The target is an SH3 domain-containing protein.

Target sequence: MKYIVIQSHVSNYPNPISLEKGDTVLIGNKYVGPENWNNWVYCYEERNNREGWVPEQIIHSKSKSVGFIIERYTAKELNVNVGEILVGSKELNGWIWCENVDKEAEGWVPKQNLGIS

Starting nanobody (VHH) sequence: QVQLVETGGGLVQPGGSLRLSCTASGFTLFVPASYWVRQAPGKGLEWLSGIRELIGSTSYARSVKGRFTISRDNAKNTLYLQMNSLQPDDTAVYFCVKVTDRPPPSGIIEYWGQGTQVTVSS

Computed backbone of the complex, before any changes:
């Protein structure tokens, strides 16, 4: 689906969590906030020393505190400027995975920063 | 209302020790990281020590490693900095900083205390 950027977005994560299928994670707190963004869990991945919010849908819990990843995921965000045209491929928890073909770049963009092109 | 209150500063002789405390209240979001920063007179901010709350790992700036120890008491919602072998160049205002994080979009917000003065003087 094509989107036009209606509000700029710049990533605040210099080292976003990135996970492969089969990775083991430590499971922390579930996100609770005023936005009603359900299904996010704060996780730590030991092999690469990364942490961040992870969709619950991709975690198979082995216990209350340990699970493994059943689907590749990255929290990488895409930096975008107003007026750019993006191709969105999936939506997850209020974000769109977007590609800027002209820049050969991809990542998550907040849906609220996008309009339908 | 989010609030961070630092205590434990004061005047101390060279070689002495102080323990700083930072009590937090009003945080409703997860705080993945907490750290101590200082600002000496006429100087910029210097990061000193941090703790990653999920795994409990600690880290230290080279200037304080071996002399300072960060710790926490989650039941009291309090962060500590034990400062030993204090020297005159440790004189500064010391700040407690707590980081909140939200799922994407980026919602990293740093909350700062008002600071506590530490003066190391003979």
């Amino acid at each position: 689906m094509k989107y036009i950027v209606i509000q700029s977005h710049v990533s605040n994560y210099p080292n976003p969590i990135s996970l492969e299928k089969g990775d083991t994670v430590l499971i922390g707190n579930k996100y609770v906030g005023p936005e009603n963004w359900n299904n996010w869990v704060y996780c730590y991945e030991e092999r690469n020393n990364r942490e961040g919010w992870v969709p619950e849908q991709i975690i198979h819990s082995k216990s209350k505190s340990v699970g493994f990843i059943i689907e590749r995921y990255t929290a990488k965000e895409l930096n975008v400027n107003v007026g750019e045209i993006l191709v969105g491929s999936k939506e997850l928890n209020g974000w769109i995975w977007c590609e800027n073909v002209d820049k050969e770049a991809e990542g998550w963009v907040p849906k609220q920063n996008l309009g339908i092109s | 209302q989010v609030q961070l209150v630092e205590t434990g500063g004061g005047l101390v002789q060279p070689g002495g020790s102080l323990r700083l405390s930072c009590t937090a209240s009003g945080f409703t979001l997860f705080v993945p990281a907490s750290y101590w920063v200082r600002q000496a007179p006429g100087k910029g901010l210097e990061w000193l020590s941090g703790i990653r709350e999920l795994i409990g790992s600690t880290s230290y700036a080279r200037s304080v490693k071996g002399r300072f120890t960060i710790s926490r008491d989650n039941a009291k919602n309090t962060l500590y900095l034990q400062m030993n072998s204090l020297q005159p160049d440790d004189t500064a205002v010391y700040f407690c900083v707590k980081v909140t994080d939200r799922p994407p979009p980026s919602g990293i917000i740093e909350y700062w205390g008002q600071g506590t003065q530490v003066t190391v003087s003979s």

All structures and effects on binding below are computed predictions, plausible perhaps, but not measured.

## Candidate 1: F30M

Each mutation is made in the template, the best design so far, and residues are numbered sequentially along each chain. F30M replaces a ring in the binder's CDR1 that rests against target N29, Y42 and W53. The candidate ranks lower. It has no reliable placement on the target, but flexible methionine is probably a poor substitute for a flat ring among aromatic neighbours.

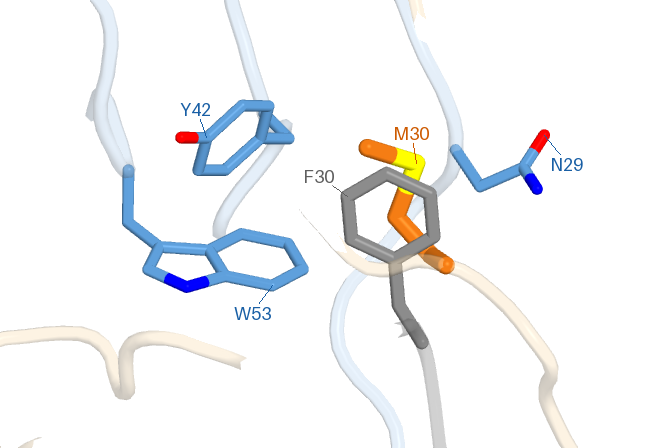
F30M, with the old side chain in gray, the new one in orange, and target N29, Y42 and W53 in blue. In every panel, a dashed line is a polar contact in that particular model; the text counts only contacts that most of the models share.

## Candidate 2: S106Y

In CDR3, S106 touches target Y13 and hydrogen-bonds to E77. With tyrosine here, predicted affinity decreases. The binding geometry is uncertain, though the ring may be too large for the space serine occupies.

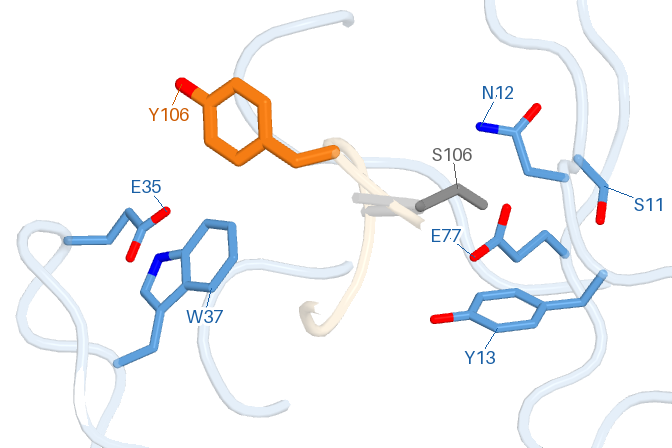
S106Y, laid onto the template's pose, near target Y13, W37 and E77.

## Candidate 3: R52H

R52 in CDR2 forms a hydrogen bond with target N49 and a salt bridge with E51. The histidine variant ranks lower, and no dependable complex emerges. Shorter and mostly uncharged, histidine presumably cannot reproduce those bonds.

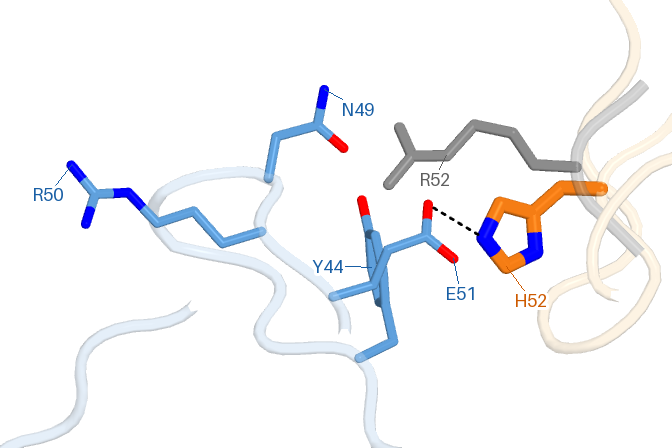
R52H beside target Y44, N49 and E51.

## Candidate 4: R52P

Proline now replaces the same arginine, the partner of target N49 and E51. Predicted affinity decreases. The new contacts cannot be read reliably, but proline's side chain offers neither charge nor a hydrogen-bond donor, which likely matters here.

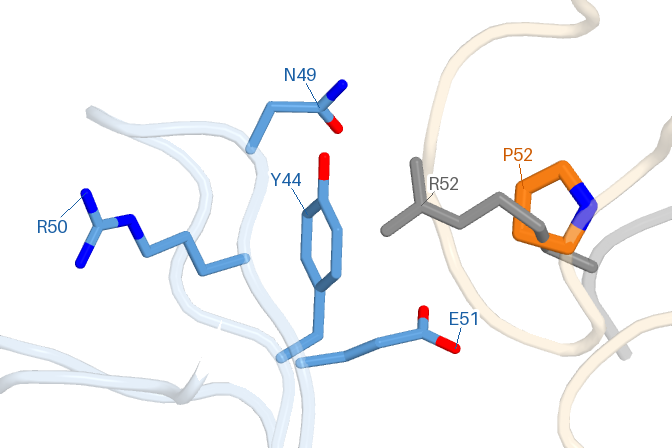
R52P with target Y44, N49 and E51.

## Candidate 5: L54R

L54, also in CDR2, lies against the target strand carrying Y42, C43 and Y44. Mutating it to arginine lowers the ranking and leaves the binder's placement unresolved. This largely nonpolar patch probably suits leucine better than a long, charged side chain.

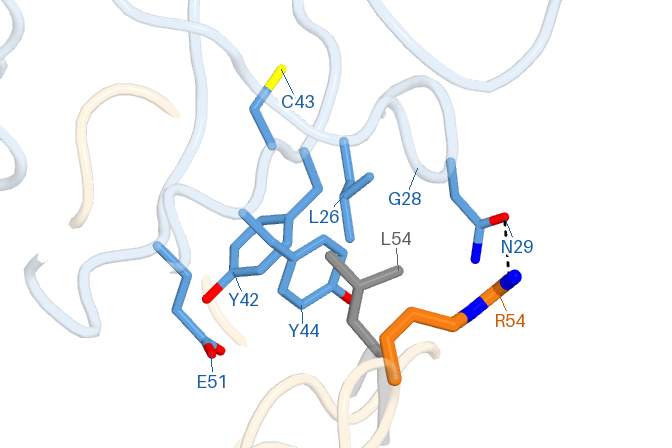
L54R alongside target Y42, C43 and Y44.

## Candidate 6: R52Y

This mutation puts tyrosine where binder R52 bonds to target N49 and E51. The result ranks below the template, without a trustworthy bound structure. Tyrosine can donate a hydrogen bond, so the missing positive charge or the different shape may be responsible.

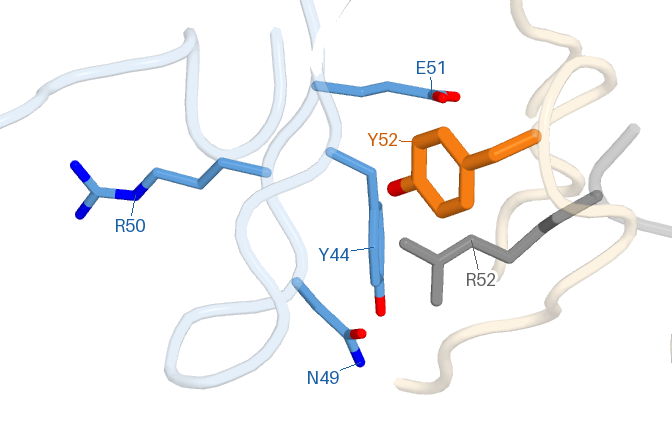
R52Y near target Y44, N49 and E51.

## Candidate 7: P104L

P104 in CDR3 contacts target W40. With leucine in its place, the ranking is about the same, and the template keeps proline. Leucine reaches target W95 and W108 as well as W40, so a longer list of contacts need not mean a better design.

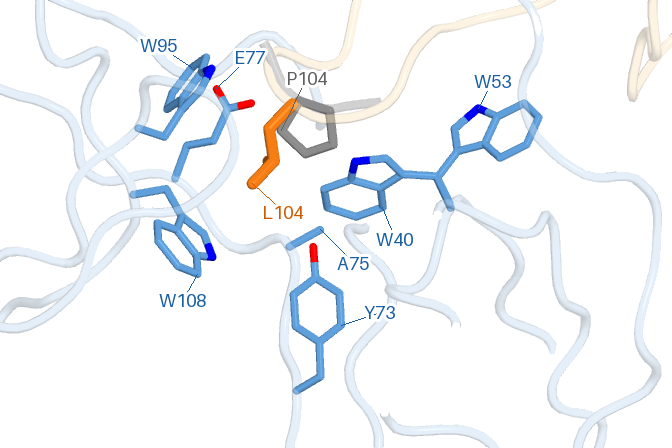
P104L among target W40, W95 and W108.

## Candidate 8: D101Y

D101 in CDR3 leans on target Y13 and hydrogen-bonds to it. Substituting tyrosine leaves predicted affinity essentially unchanged, and aspartate stays. Y101 instead touches target Y42 and makes a backbone hydrogen bond with W53, possibly an even trade.

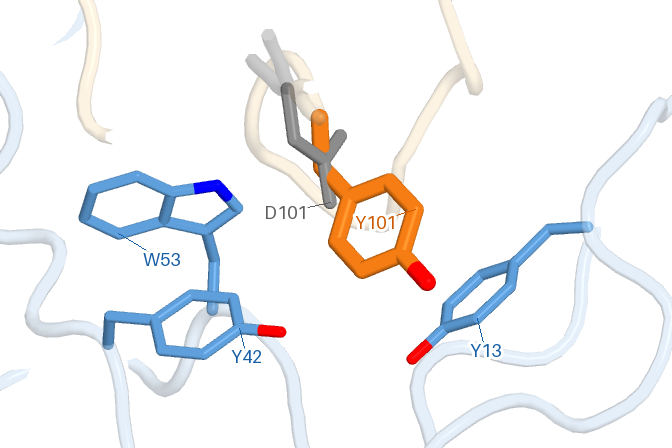
D101Y with target Y13, Y42 and W53.

## Candidate 9: P103F

P103 in CDR3 nestles among target Y31, W37, W40 and W53. Phenylalanine at this position ranks lower. No convincing arrangement is predicted, perhaps because this aromatic cluster fits the compact proline ring and the bend it gives the loop.

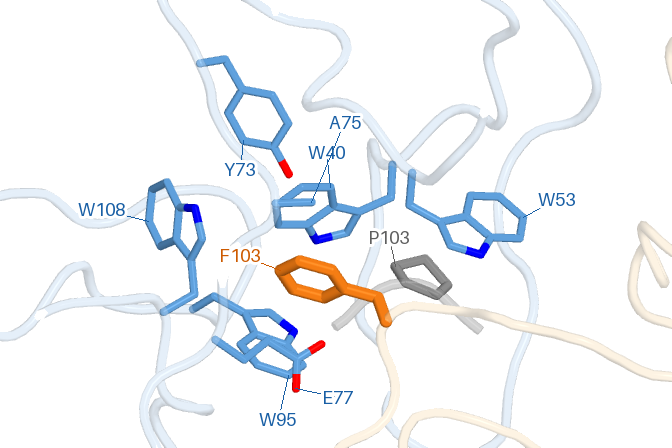
P103F near target W40, W53 and W95.

## Candidate 10: P105R

Arginine replaces CDR3 residue P105, which sits against target W95. Predicted affinity increases, and this candidate becomes the template. R105 touches target Y13 and makes backbone hydrogen bonds with S11 and E77, while binder P104 gains contacts with target A75, E77 and W108. Binder L29 loses target Y31, and binder D101 loses its hydrogen bond to target Y13. Removing proline frees a backbone NH and relaxes the chain, which probably lets the loop settle differently.

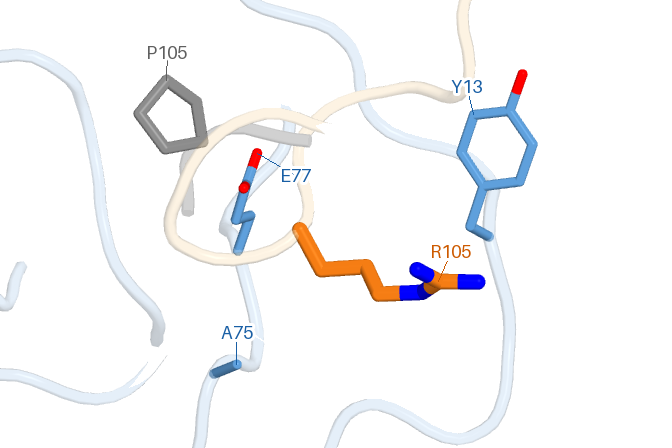
P105R, with the old binder laid onto the new pose, near target Y13, A75 and E77.

## Candidate 11: P103V

In the new template, binder P103 still meets target Y31, W37, W40 and W53. Changing it to valine lowers the ranking. Valine keeps these partners except W37, while binder R102 loses target Y31 and binder P104 loses target A75 and W108. Since both valine and phenylalanine fall short, proline's shape seems to matter more than hydrophobicity alone.

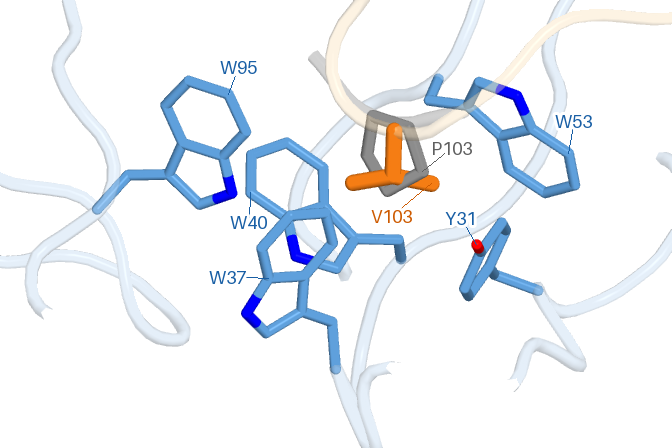
P103V among target Y31, W37, W40 and W53.

## Candidate 12: G107W

G107 in CDR3 only grazes target Y13. When it becomes tryptophan, predicted affinity decreases. The large ring merely brushes target V10 and N12, while binder R105 loses its backbone hydrogen bond to target E77 and binder S106 loses contact with target W95. The bulk apparently disturbs its neighbours for little return.

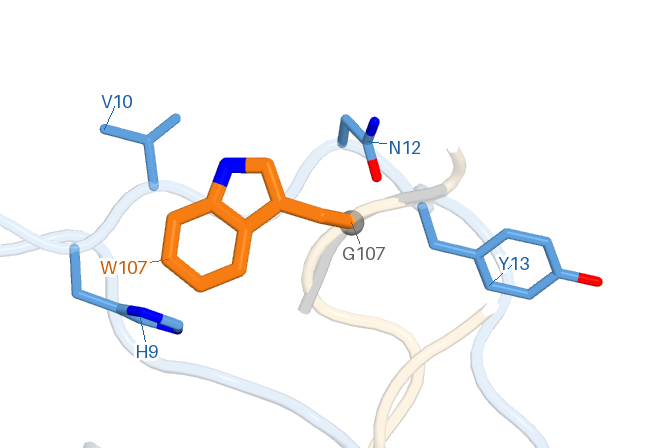
G107W beside target V10, N12 and Y13.

## Candidate 13: R52N

Asparagine takes the place of binder R52, which still bonds to target N49 and E51. This candidate ranks far lower, and its position on the target is unclear. A short, neutral amide cannot form the salt bridge, a likely part of the cost.

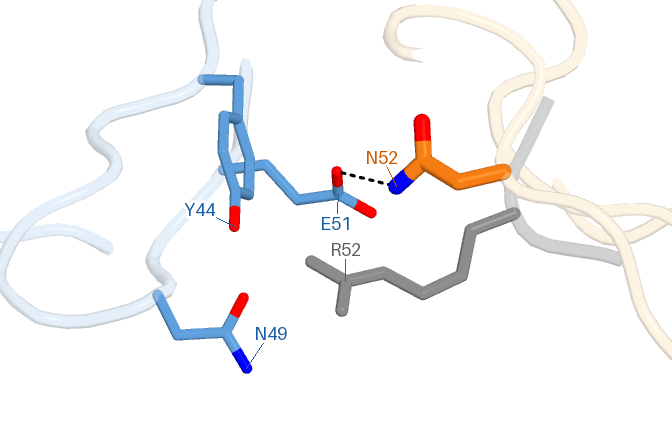
R52N with target Y44, N49 and E51.

## Candidate 14: F30Y

F30Y adds a hydroxyl to the CDR1 ring that contacts target N29, Y42 and W53. The candidate ranks higher, so Y30 joins R105 in the template. Y30 retains target Y42 and W53, though not N29 in this structure, and binder L29 regains target Y31. Keeping the ring probably preserves packing that methionine cannot, but the contacts show no specific role for the hydroxyl.

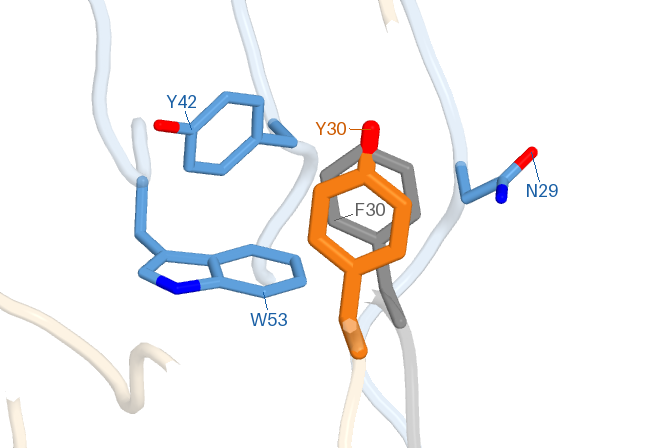
F30Y against target N29, Y42 and W53.

## Candidate 15: S106M

Binder S106 now makes a backbone hydrogen bond with target E77 and touches W95. Methionine here decreases predicted affinity. It contacts target W37 and W95 but lacks the bond to E77, and binder P104 loses target W108. Together with S106Y, this suggests that the turn suits a small, polar residue.

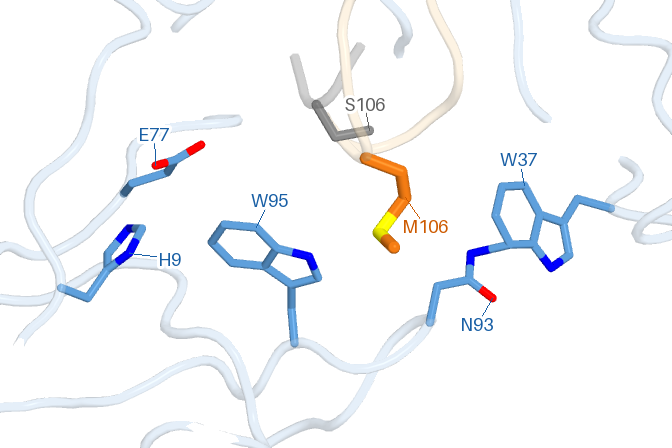
S106M near target W37, E77 and W95.

## Candidate 16: R105D

R105D reverses the charge of a binder residue that touches target Y13 and shares a backbone hydrogen bond with E77. The ranking hardly moves, and arginine stays. D105 keeps both interactions, hydrogen-bonds to target S11 and lies against P16 and E77, while binder R102 gains target W37. Repulsion from the nearby E77 may offset these additions. Even so, positive charge seems unnecessary here.

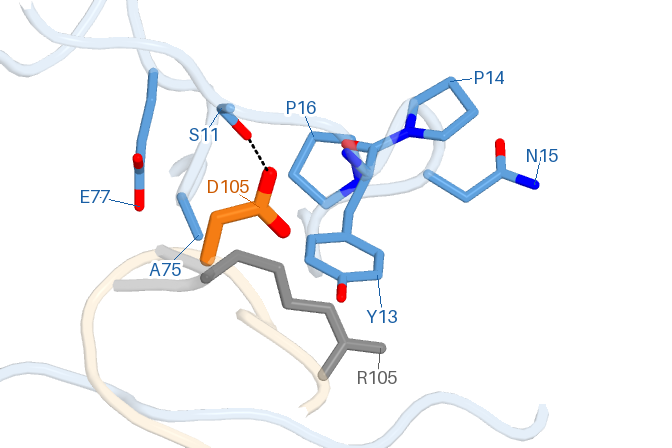
R105D with target S11, Y13, P16 and E77.

## Candidate 17: R52N

R52N is now made in the template containing Y30, where the arginine again engages target N49 and E51. Predicted affinity decreases. N52 hydrogen-bonds to target E51, but the salt bridge and the bond to N49 are gone, and binder L54 loses target Y42. Binder R102 also shifts its salt bridge from target E35 to E77 and gains W37 and W95. A neutral hydrogen bond appears insufficient to replace arginine's reach and charge.

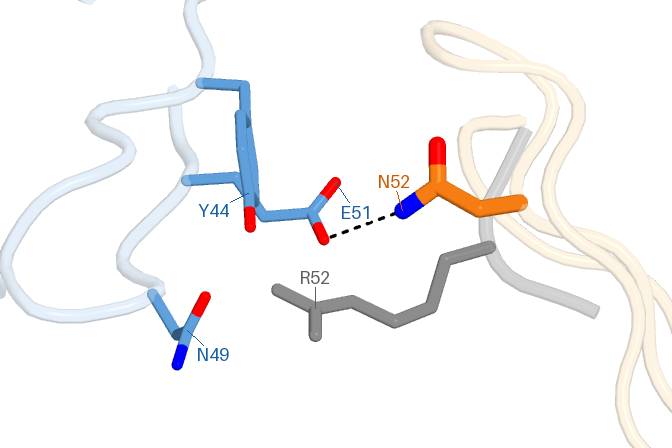
R52N beside target Y44, N49 and E51.

## Candidate 18: R105A

Binder R105, with its contact to target Y13 and backbone hydrogen bond to E77, is trimmed to alanine. The candidate ranks higher and becomes the template. A105 makes backbone hydrogen bonds with target S11 and E77 and fits against Y13 and A75. Binder D101 regains its packing and hydrogen bond with target Y13, and binder S106 adds a hydrogen bond to target E77. Arginine, aspartate and alanine all allow backbone bonding absent with proline, and the smallest probably lets the loop seat best.

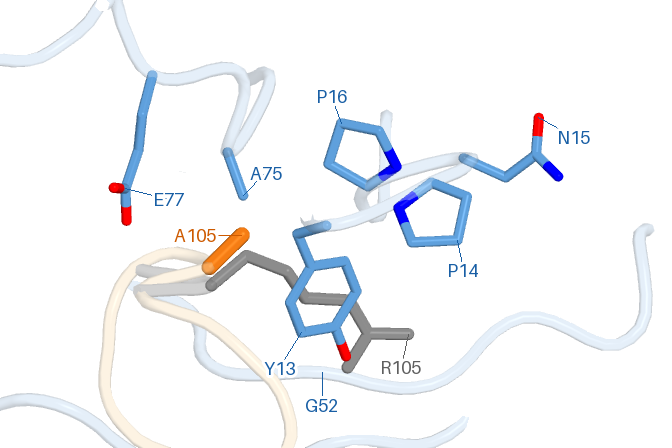
R105A near target Y13, A75 and E77.

## What the predictions favor

The best design overall is candidate 18, which differs from the start by F30Y and P105A. It ranks far higher than the starting nanobody, and its interface is predicted with moderate confidence.

Final sequence: QVQLVETGGGLVQPGGSLRLSCTASGFTLYVPASYWVRQAPGKGLEWLSGIRELIGSTSYARSVKGRFTISRDNAKNTLYLQMNSLQPDDTAVYFCVKVTDRPPASGIIEYWGQGTQVTVSS

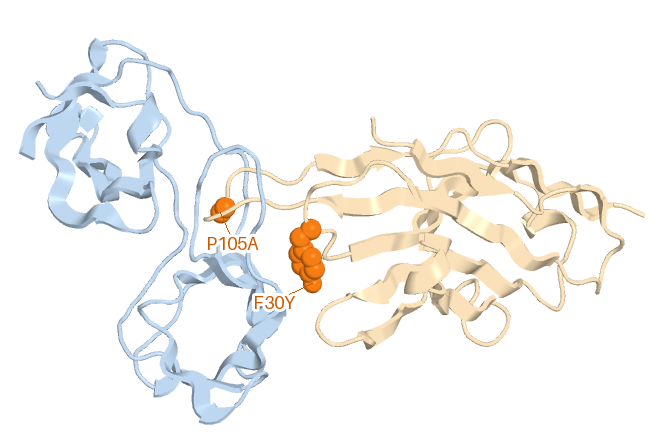
The whole final complex, with the target in pale blue, the binder in pale orange, and binder Y30 and A105 as orange spheres.

In CDR1, the predictions favor an aromatic residue at position 30, preferably tyrosine, against target Y42 and W53. In CDR2, they favor arginine at 52 to reach target N49 and E51, and nonpolar leucine at 54 on the target strand from Y42 to Y44.

In CDR3, they favor proline at 103 within the target's aromatic cluster, followed by small residues: alanine at 105 for backbone bonds to target S11 and E77, serine at 106 beside E77, and glycine at 107. Binder positions 101 and 104 look more tolerant, although each is tested with just one alternative.

The changes to avoid are those that decrease predicted affinity: replacing binder R52 or P103, removing the ring at 30, putting arginine at 54, or adding bulk at 106 or 107. Proline at 105 is also disfavored.